Client: The site on this bacterial MarR-family transcriptional regulator mixes exposed hydrophobic side chains with charged and polar ones. How does a binder cover the first kind without leaving the second short of partners?

The target is: MISEEEMQIWHMWKSSYTNIFGRVVKDMFEQTGLSEGDFGILDRLDLYGKGKLRQQELADSMDWTKSRLSHHLTRMEKRGLVLREPLETERGVQVITTSAGKSALNNARPVVSVAIREHFLELLTEQDIDSITNLAERAKAKS

The starting minibinder, 86 residues long, is: SDYLFTVIISRRFNEESGEVEIKVKADSVSDVGFVLDIVQGEFPELKLSPDGLELTIIGKISDEEFERIKKLLKEDGVNVEEREEQ

A model of the two together, with the target as the first chain:
């Protein structure tokens, strides 16, 4: 059993992450109309696929179930941000960013950058950055 | 499990504006984002709470439209628990 003090450290971590992440997502949505899921999909399509990825690869990269991703892509297609096409030589579906989706991503990136700076980076001391870096490295090593 | 996640939904009438406010609360920012994506484009005024855990839908929303919101959420795998607010 962990102590009450140890449980409080866990709660402080979760609460801080939720508040910071929530503020970034709120700023992005209010200024761009993109949800966290919209941005995440468009960003990954660009960074990992040059505007297109197999639907299964996209789901894996987001750690989303196939069902969750499929529902989200359907709504994004209706908004003209992406489209889906069958692969010609393989089984499966390719997700492709439209020109409207590329424009939306390009407009959103500076908004997200400012929000991360305001709600996260400006809170950090040098010691905080070191601690976060060291913690992240230790957490990664255990996987 | 039977559901992707659970939300708490409530509504109140704002006598000053003459509009209904529907609040949808979830346990994570991503789950609220899922709800937002379902209702986005169907309602003109949507607001997120500062922590991202609550979505407010604002407008002249009938009882029938409120039931439709709940139905849309349930059809997409969201468990909806209704709570009264005054």
């Amino acid at each position: 059993m962990i102590s009450e003090e140890e449980m409080q450290i866990w709660h402080m971590w979760k609460s801080s992450y939720t508040n910071i992440f929530g503020r970034v997502v709120k700023d992005m949505f209010e200024q761009t109309g993109l949800s966290e899921g919209d941005f995440g999909i468009l960003d990954r399509l660009d960074l990992y696929g040059k505007g297109k990825l197999r639907q299964q690869e996209l789901a894996d990269s987001m750690d989303w179930t196939k069902s969750r991703l499929s529902h989200h892509l359907t709504r994004m297609e209706k908004r003209g941000l992406v489209l889906r096409e069958p692969l010609e030589t393989e089984r499966g579906v390719q997700v492709i960013t439209t020109s409207a989706g590329k424009s939306a991503l390009n407009n959103a990136r500076p908004v997200v950058s400012v929000a991360i700076r305001e709600h996260f980076l400006e809170l950090l001391t040098e010691q905080d950055i070191d601690s976060i870096t060291n913690l992240a490295e230790r957490a990664k090593a255990k996987s | 499990s039977d559901y992707l996640f659970t939300v708490i939904i409530s509504r109140r009438f704002n006598e000053e504006s003459g509009e209904v406010e529907i609040k949808v609360k979830a346990d994570s920012v991503s789950d609220v984002g899922f709800v937002l994506d379902i209702v986005q484009g169907e309602f003109p005024e949507l607001k997120l709470s500062p922590d991202g855990l609550e979505l407010t839908i604002i407008g002249k929303i009938s009882d029938e439209e409120f039931e439709r919101i709940k139905k849309l959420l349930k059809e997409d795998g969201v468990n909806v628990e209704e709570r009264e607010e005054q």

Consultant: That depends on each position's neighbours, so each mutant is compared with the parent, meaning the best design so far. All the structures and changes in binding here come from computation, with nothing measured.

Client: What does D76L do in the binder's second helix?

Consultant: It is predicted to be deleterious. D76 forms a salt bridge with the target's R75, and the leucine mutant has no reliably modelled pose. Leucine cannot pair with a positive charge, which is the likely cost.

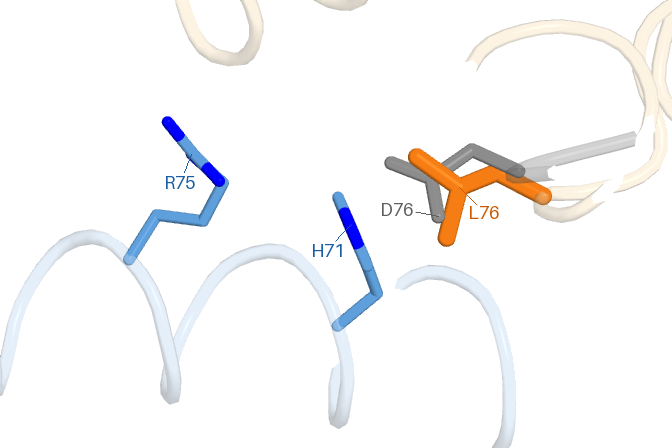
D76L beside target H71 and R75, with the old side chain gray, the new one orange and target residues blue. Dashes in these pictures mark polar contacts in a single prediction; the discussion ignores those that don't recur across predictions.

Client: And D31N, in the first helix?

Consultant: That ranks level with the parent. D31 makes a salt bridge to target R68, whereas asparagine finds no lasting contact. This ion pair seems dispensable, but with no gain the parent stays.

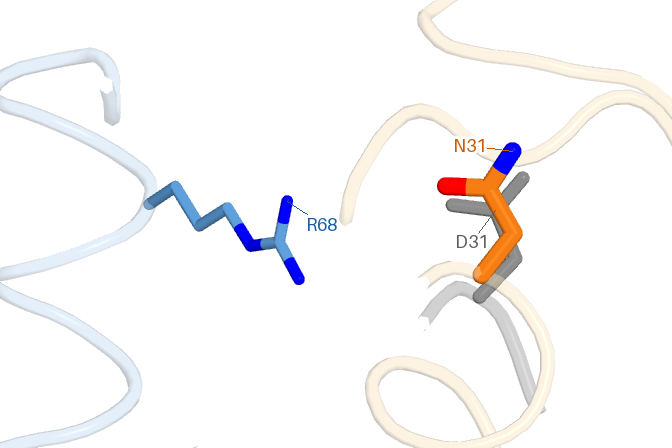
D31N beside target R68.

Client: What about reversing a charge on that helix with D37K?

Consultant: The mutant ranks far lower. D37 hydrogen-bonds to the target's S35 and H72 and rests against that histidine, despite the like charge of target D38 nearby. With lysine, the binder's placement becomes uncertain. A long, positive side chain probably cannot reproduce those hydrogen bonds.

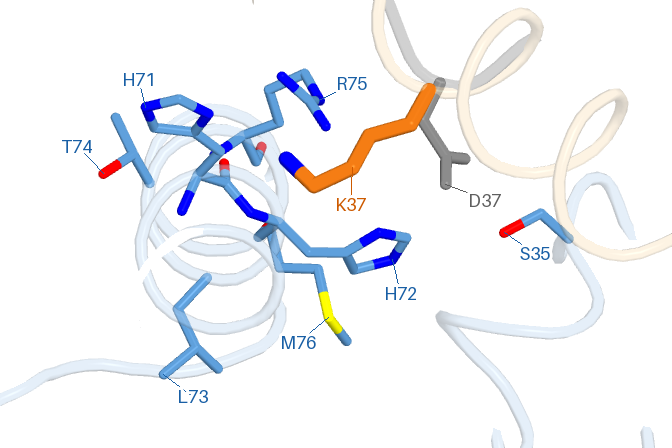
D37K overlaid on the parent's pose, with target residues including S35, H72 and R75.

Client: How does F34Y fare, also in the first helix?

Consultant: It is predicted to be neutral. Either ring lies against target R68, and the added hydroxyl picks up no new partner. The binder keeps F34.

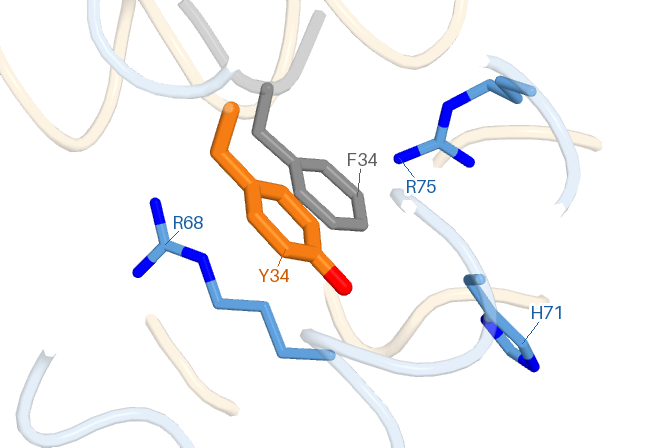
F34Y with target R68, H71 and R75.

Client: And L36M, two residues along?

Consultant: The ranking hardly moves. Methionine keeps leucine's contact with target F29 and also reaches S35, but the binder's L48 loses its backbone hydrogen bond to target K26 and its contact with F29. Gains and losses may cancel, and L36 stays.

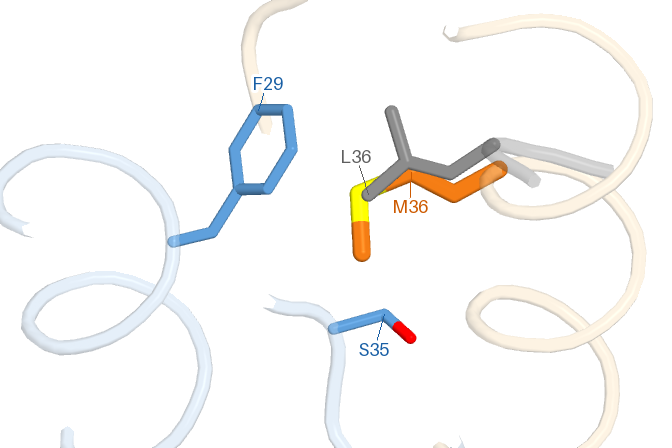
L36M with target F29 and S35.

Client: What happens with Q40M, a helical turn further on?

Consultant: This too is predicted to be neutral. Glutamine hydrogen-bonds to the target's G33 backbone and to R79, while methionine leans on target F29 instead. Hydrophobic contact apparently makes up for the polar bonds, but the mutation is not kept.

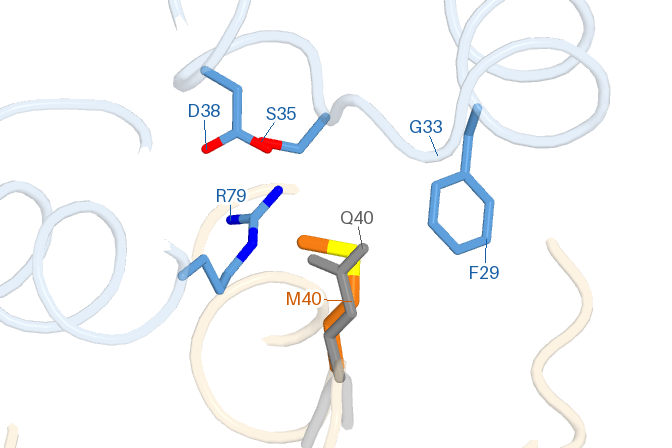
Q40M with target F29, G33, S35, D38 and R79.

Client: What about L46F, in a binder loop?

Consultant: It ranks lower. L46 sits against target F29, and the mutant cannot be placed with confidence. Aromatic rings often pack well together, but this spot may lack room for a larger, stiffer side chain.

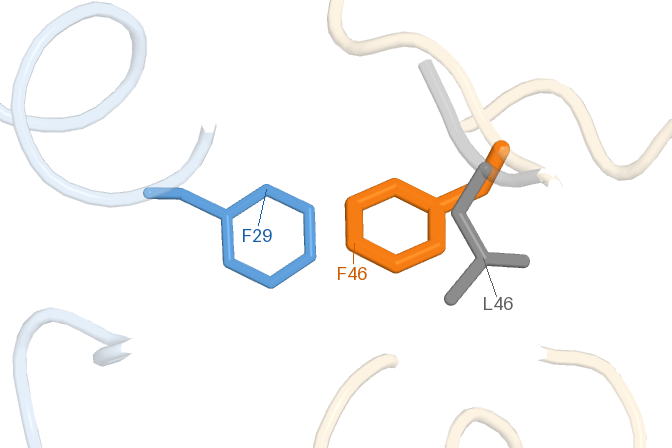
L46F overlaid on the parent's pose, beside target F29.

Client: And L46R at the same spot?

Consultant: Arginine is predicted to be strongly deleterious. Leucine's contact with target F29 gives way to an ill-defined complex. Both replacements are bigger than leucine, and this one presumably adds the cost of putting a charge into a hydrophobic contact.

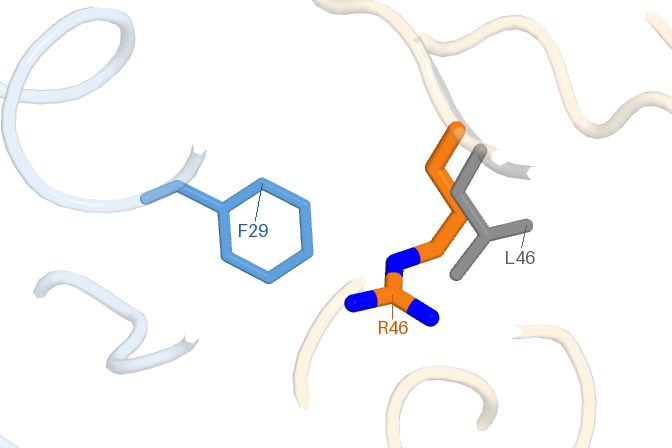
L46R beside target F29.

Client: Back in the first helix, what does D37L do?

Consultant: It falls far below the parent in rank, with no dependable pose. Leucine is branched much like aspartate but cannot hydrogen-bond to target S35 or H72, which suggests that shape alone is not enough.

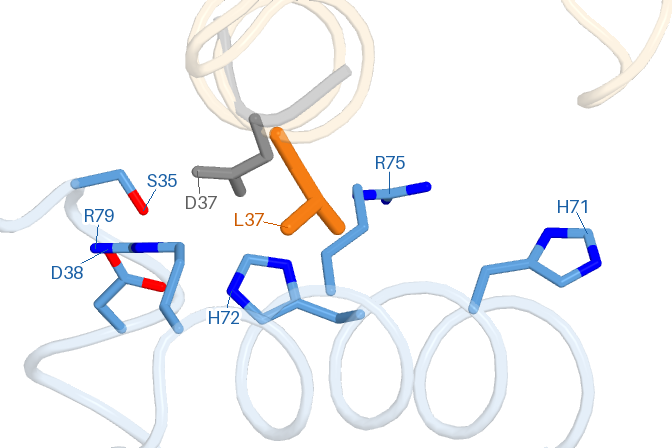
D37L overlaid on the parent's pose, with target residues including S35, D38 and H72.

Client: How about L48Q, on the binder's third strand?

Consultant: The prediction is deleterious. L48 nestles against target K26 and F29 and makes a backbone hydrogen bond to K26. The mutant's docking is uncertain, plausibly because a polar amide covers that surface poorly.

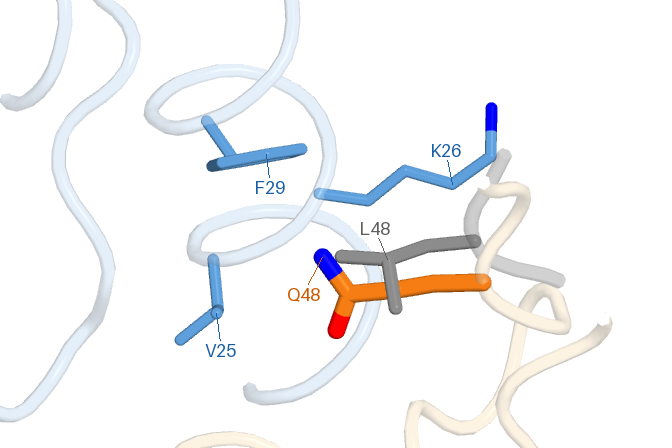
L48Q with target V25, K26 and F29.

Client: And L48R?

Consultant: It also ranks lower, again without a clear pose. Both polar replacements point to a preference for hydrophobic packing beside target F29 and the carbon chain of K26. The starting design is still the parent.

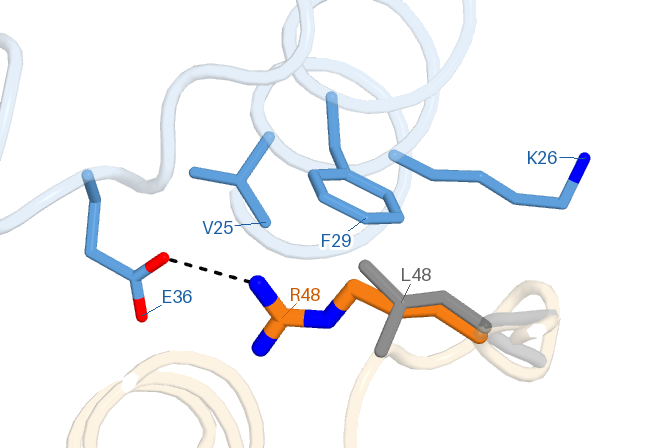
L48R with target V25, K26, F29 and E36.

Client: What does Q40R do in the first helix?

Consultant: It is predicted to be strongly beneficial, and this mutant becomes the parent. Arginine keeps the hydrogen bond to the target's G33 backbone and adds a salt bridge with target D38. The hydrogen bond to target R79 goes, leaving like charges close together, but the new pairing seems to outweigh that. Neither glutamine nor methionine can offer D38 a positive charge.

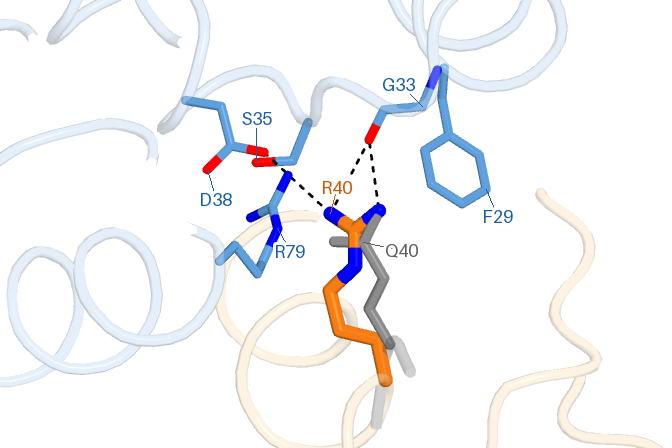
Q40R with target F29, G33, S35, D38 and R79.

Client: From that parent, what about R40V?

Consultant: The mutant ranks far lower, and its position on the target is unresolved. Short, nonpolar valine can supply neither the bond to target G33 nor the salt bridge to D38, which probably explains the drop. R40 stays.

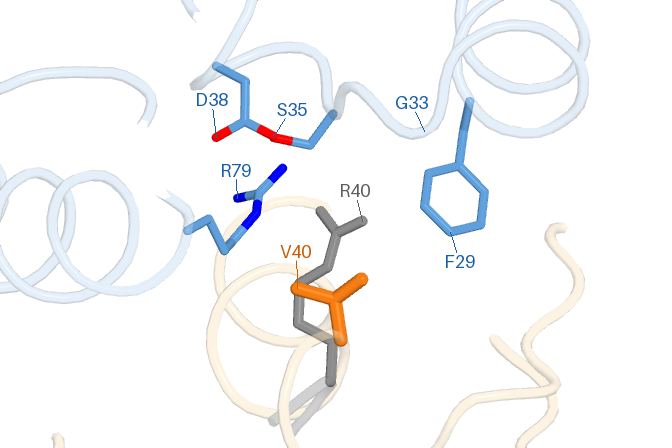
R40V with target F29, G33, S35, D38 and R79.

Client: And D37Q, which keeps that position polar?

Consultant: It is predicted to be strongly deleterious, and no convincing pose emerges. Glutamine can form hydrogen bonds, but it is longer than aspartate and uncharged. Taken with lysine and leucine, it suggests that target S35 and H72 suit a short carboxylate in particular.

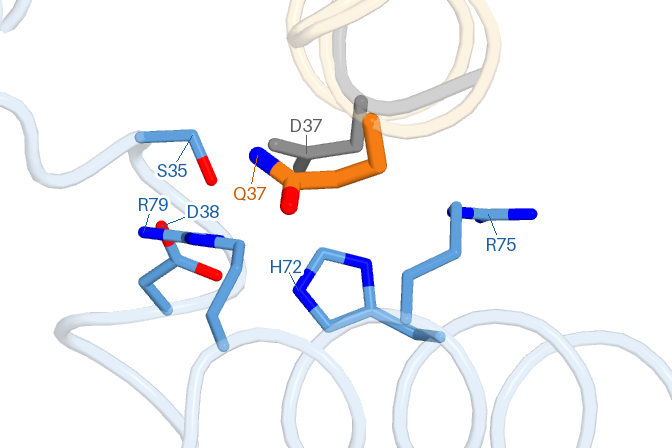
D37Q overlaid on the parent's pose, with target residues including S35, D38 and H72.

Client: What about G41A, in the same helix?

Consultant: This mutant ranks far higher and becomes the parent. Glycine has no stable contact, whereas alanine's methyl group meets target R75. The binder's third strand changes partners too: P50 gains contact with target F29 and D51 with target K26, while L48 loses its packing and hydrogen bond with K26, and P50 its backbone bond to target R23. The gain could come from the new packing, from that rearrangement, or from alanine's greater tendency to form helices.

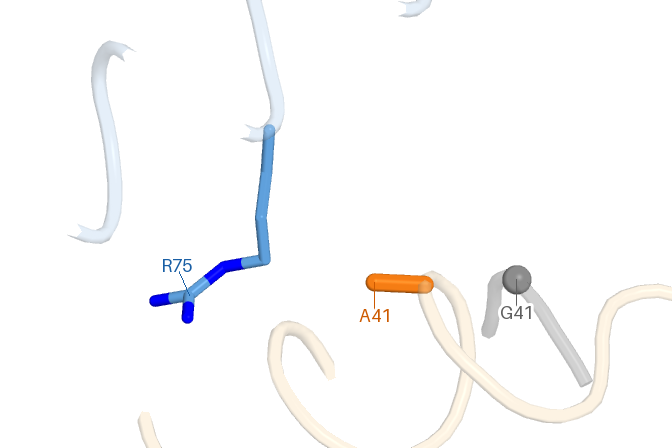
G41A beside target R75.

Client: And S30H, earlier in that helix?

Consultant: The predicted effect is neutral. In the parent, S30 only grazes target F21, E36 and R68. Histidine hydrogen-bonds to target Y17 and E36 and presses against F21 and E36, while the binder's R40 gains contact with target F29. The contacts do not explain why the ranking stays level, and S30 is retained.

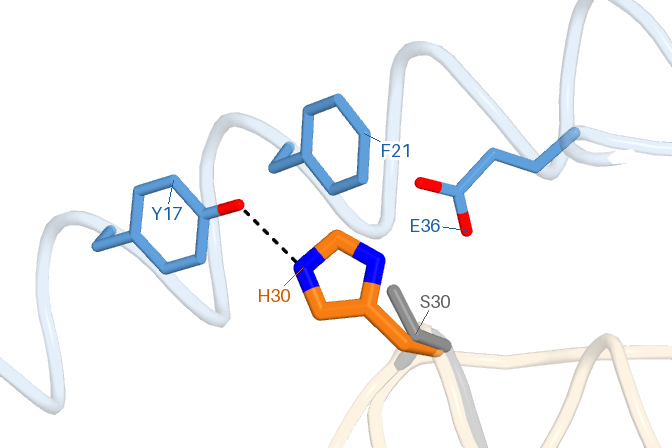
S30H with target Y17, F21 and E36.

Client: Which design comes out best overall?

Consultant: The one carrying Q40R and G41A. It ranks far higher than the start, and its interface is predicted with confidence.

Its sequence is: SDYLFTVIISRRFNEESGEVEIKVKADSVSDVGFVLDIVRAEFPELKLSPDGLELTIIGKISDEEFERIKKLLKEDGVNVEEREEQ

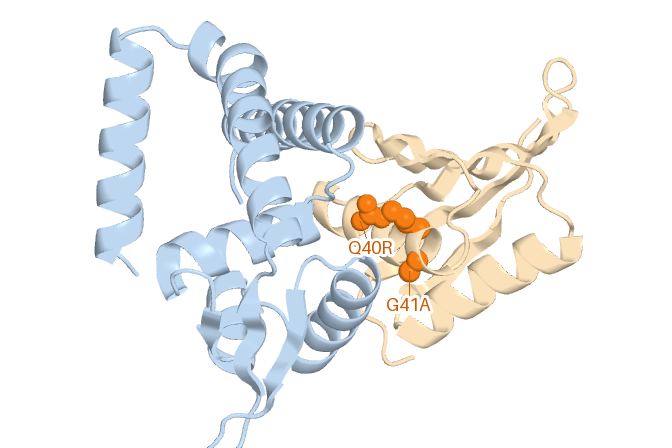
The whole final complex, with the target pale blue, the binder pale orange and the Q40R and G41A side chains as orange spheres.

Client: So what does this target want from a binder?

Consultant: The predictions favor a first helix with aspartate at 37 for the target's S35 and H72, arginine at 40 for its G33 backbone and D38, and alanine at 41 against its R75, which also pairs with the binder's D76. They favor hydrophobic cover as well: binder V29 on target F21, G22 and V25, and binder L36, L48 and P50 around target F29. Leucine is also preferred at binder position 46, although it makes no steady contact in the final model.

Binder positions 30, 31, 34 and 36 tolerate the replacements tried, without predicted gain. What to avoid in the binder is replacing D37, trading R40 or D76 for a nonpolar side chain, adding bulk or charge at 46, and putting a polar residue at 48.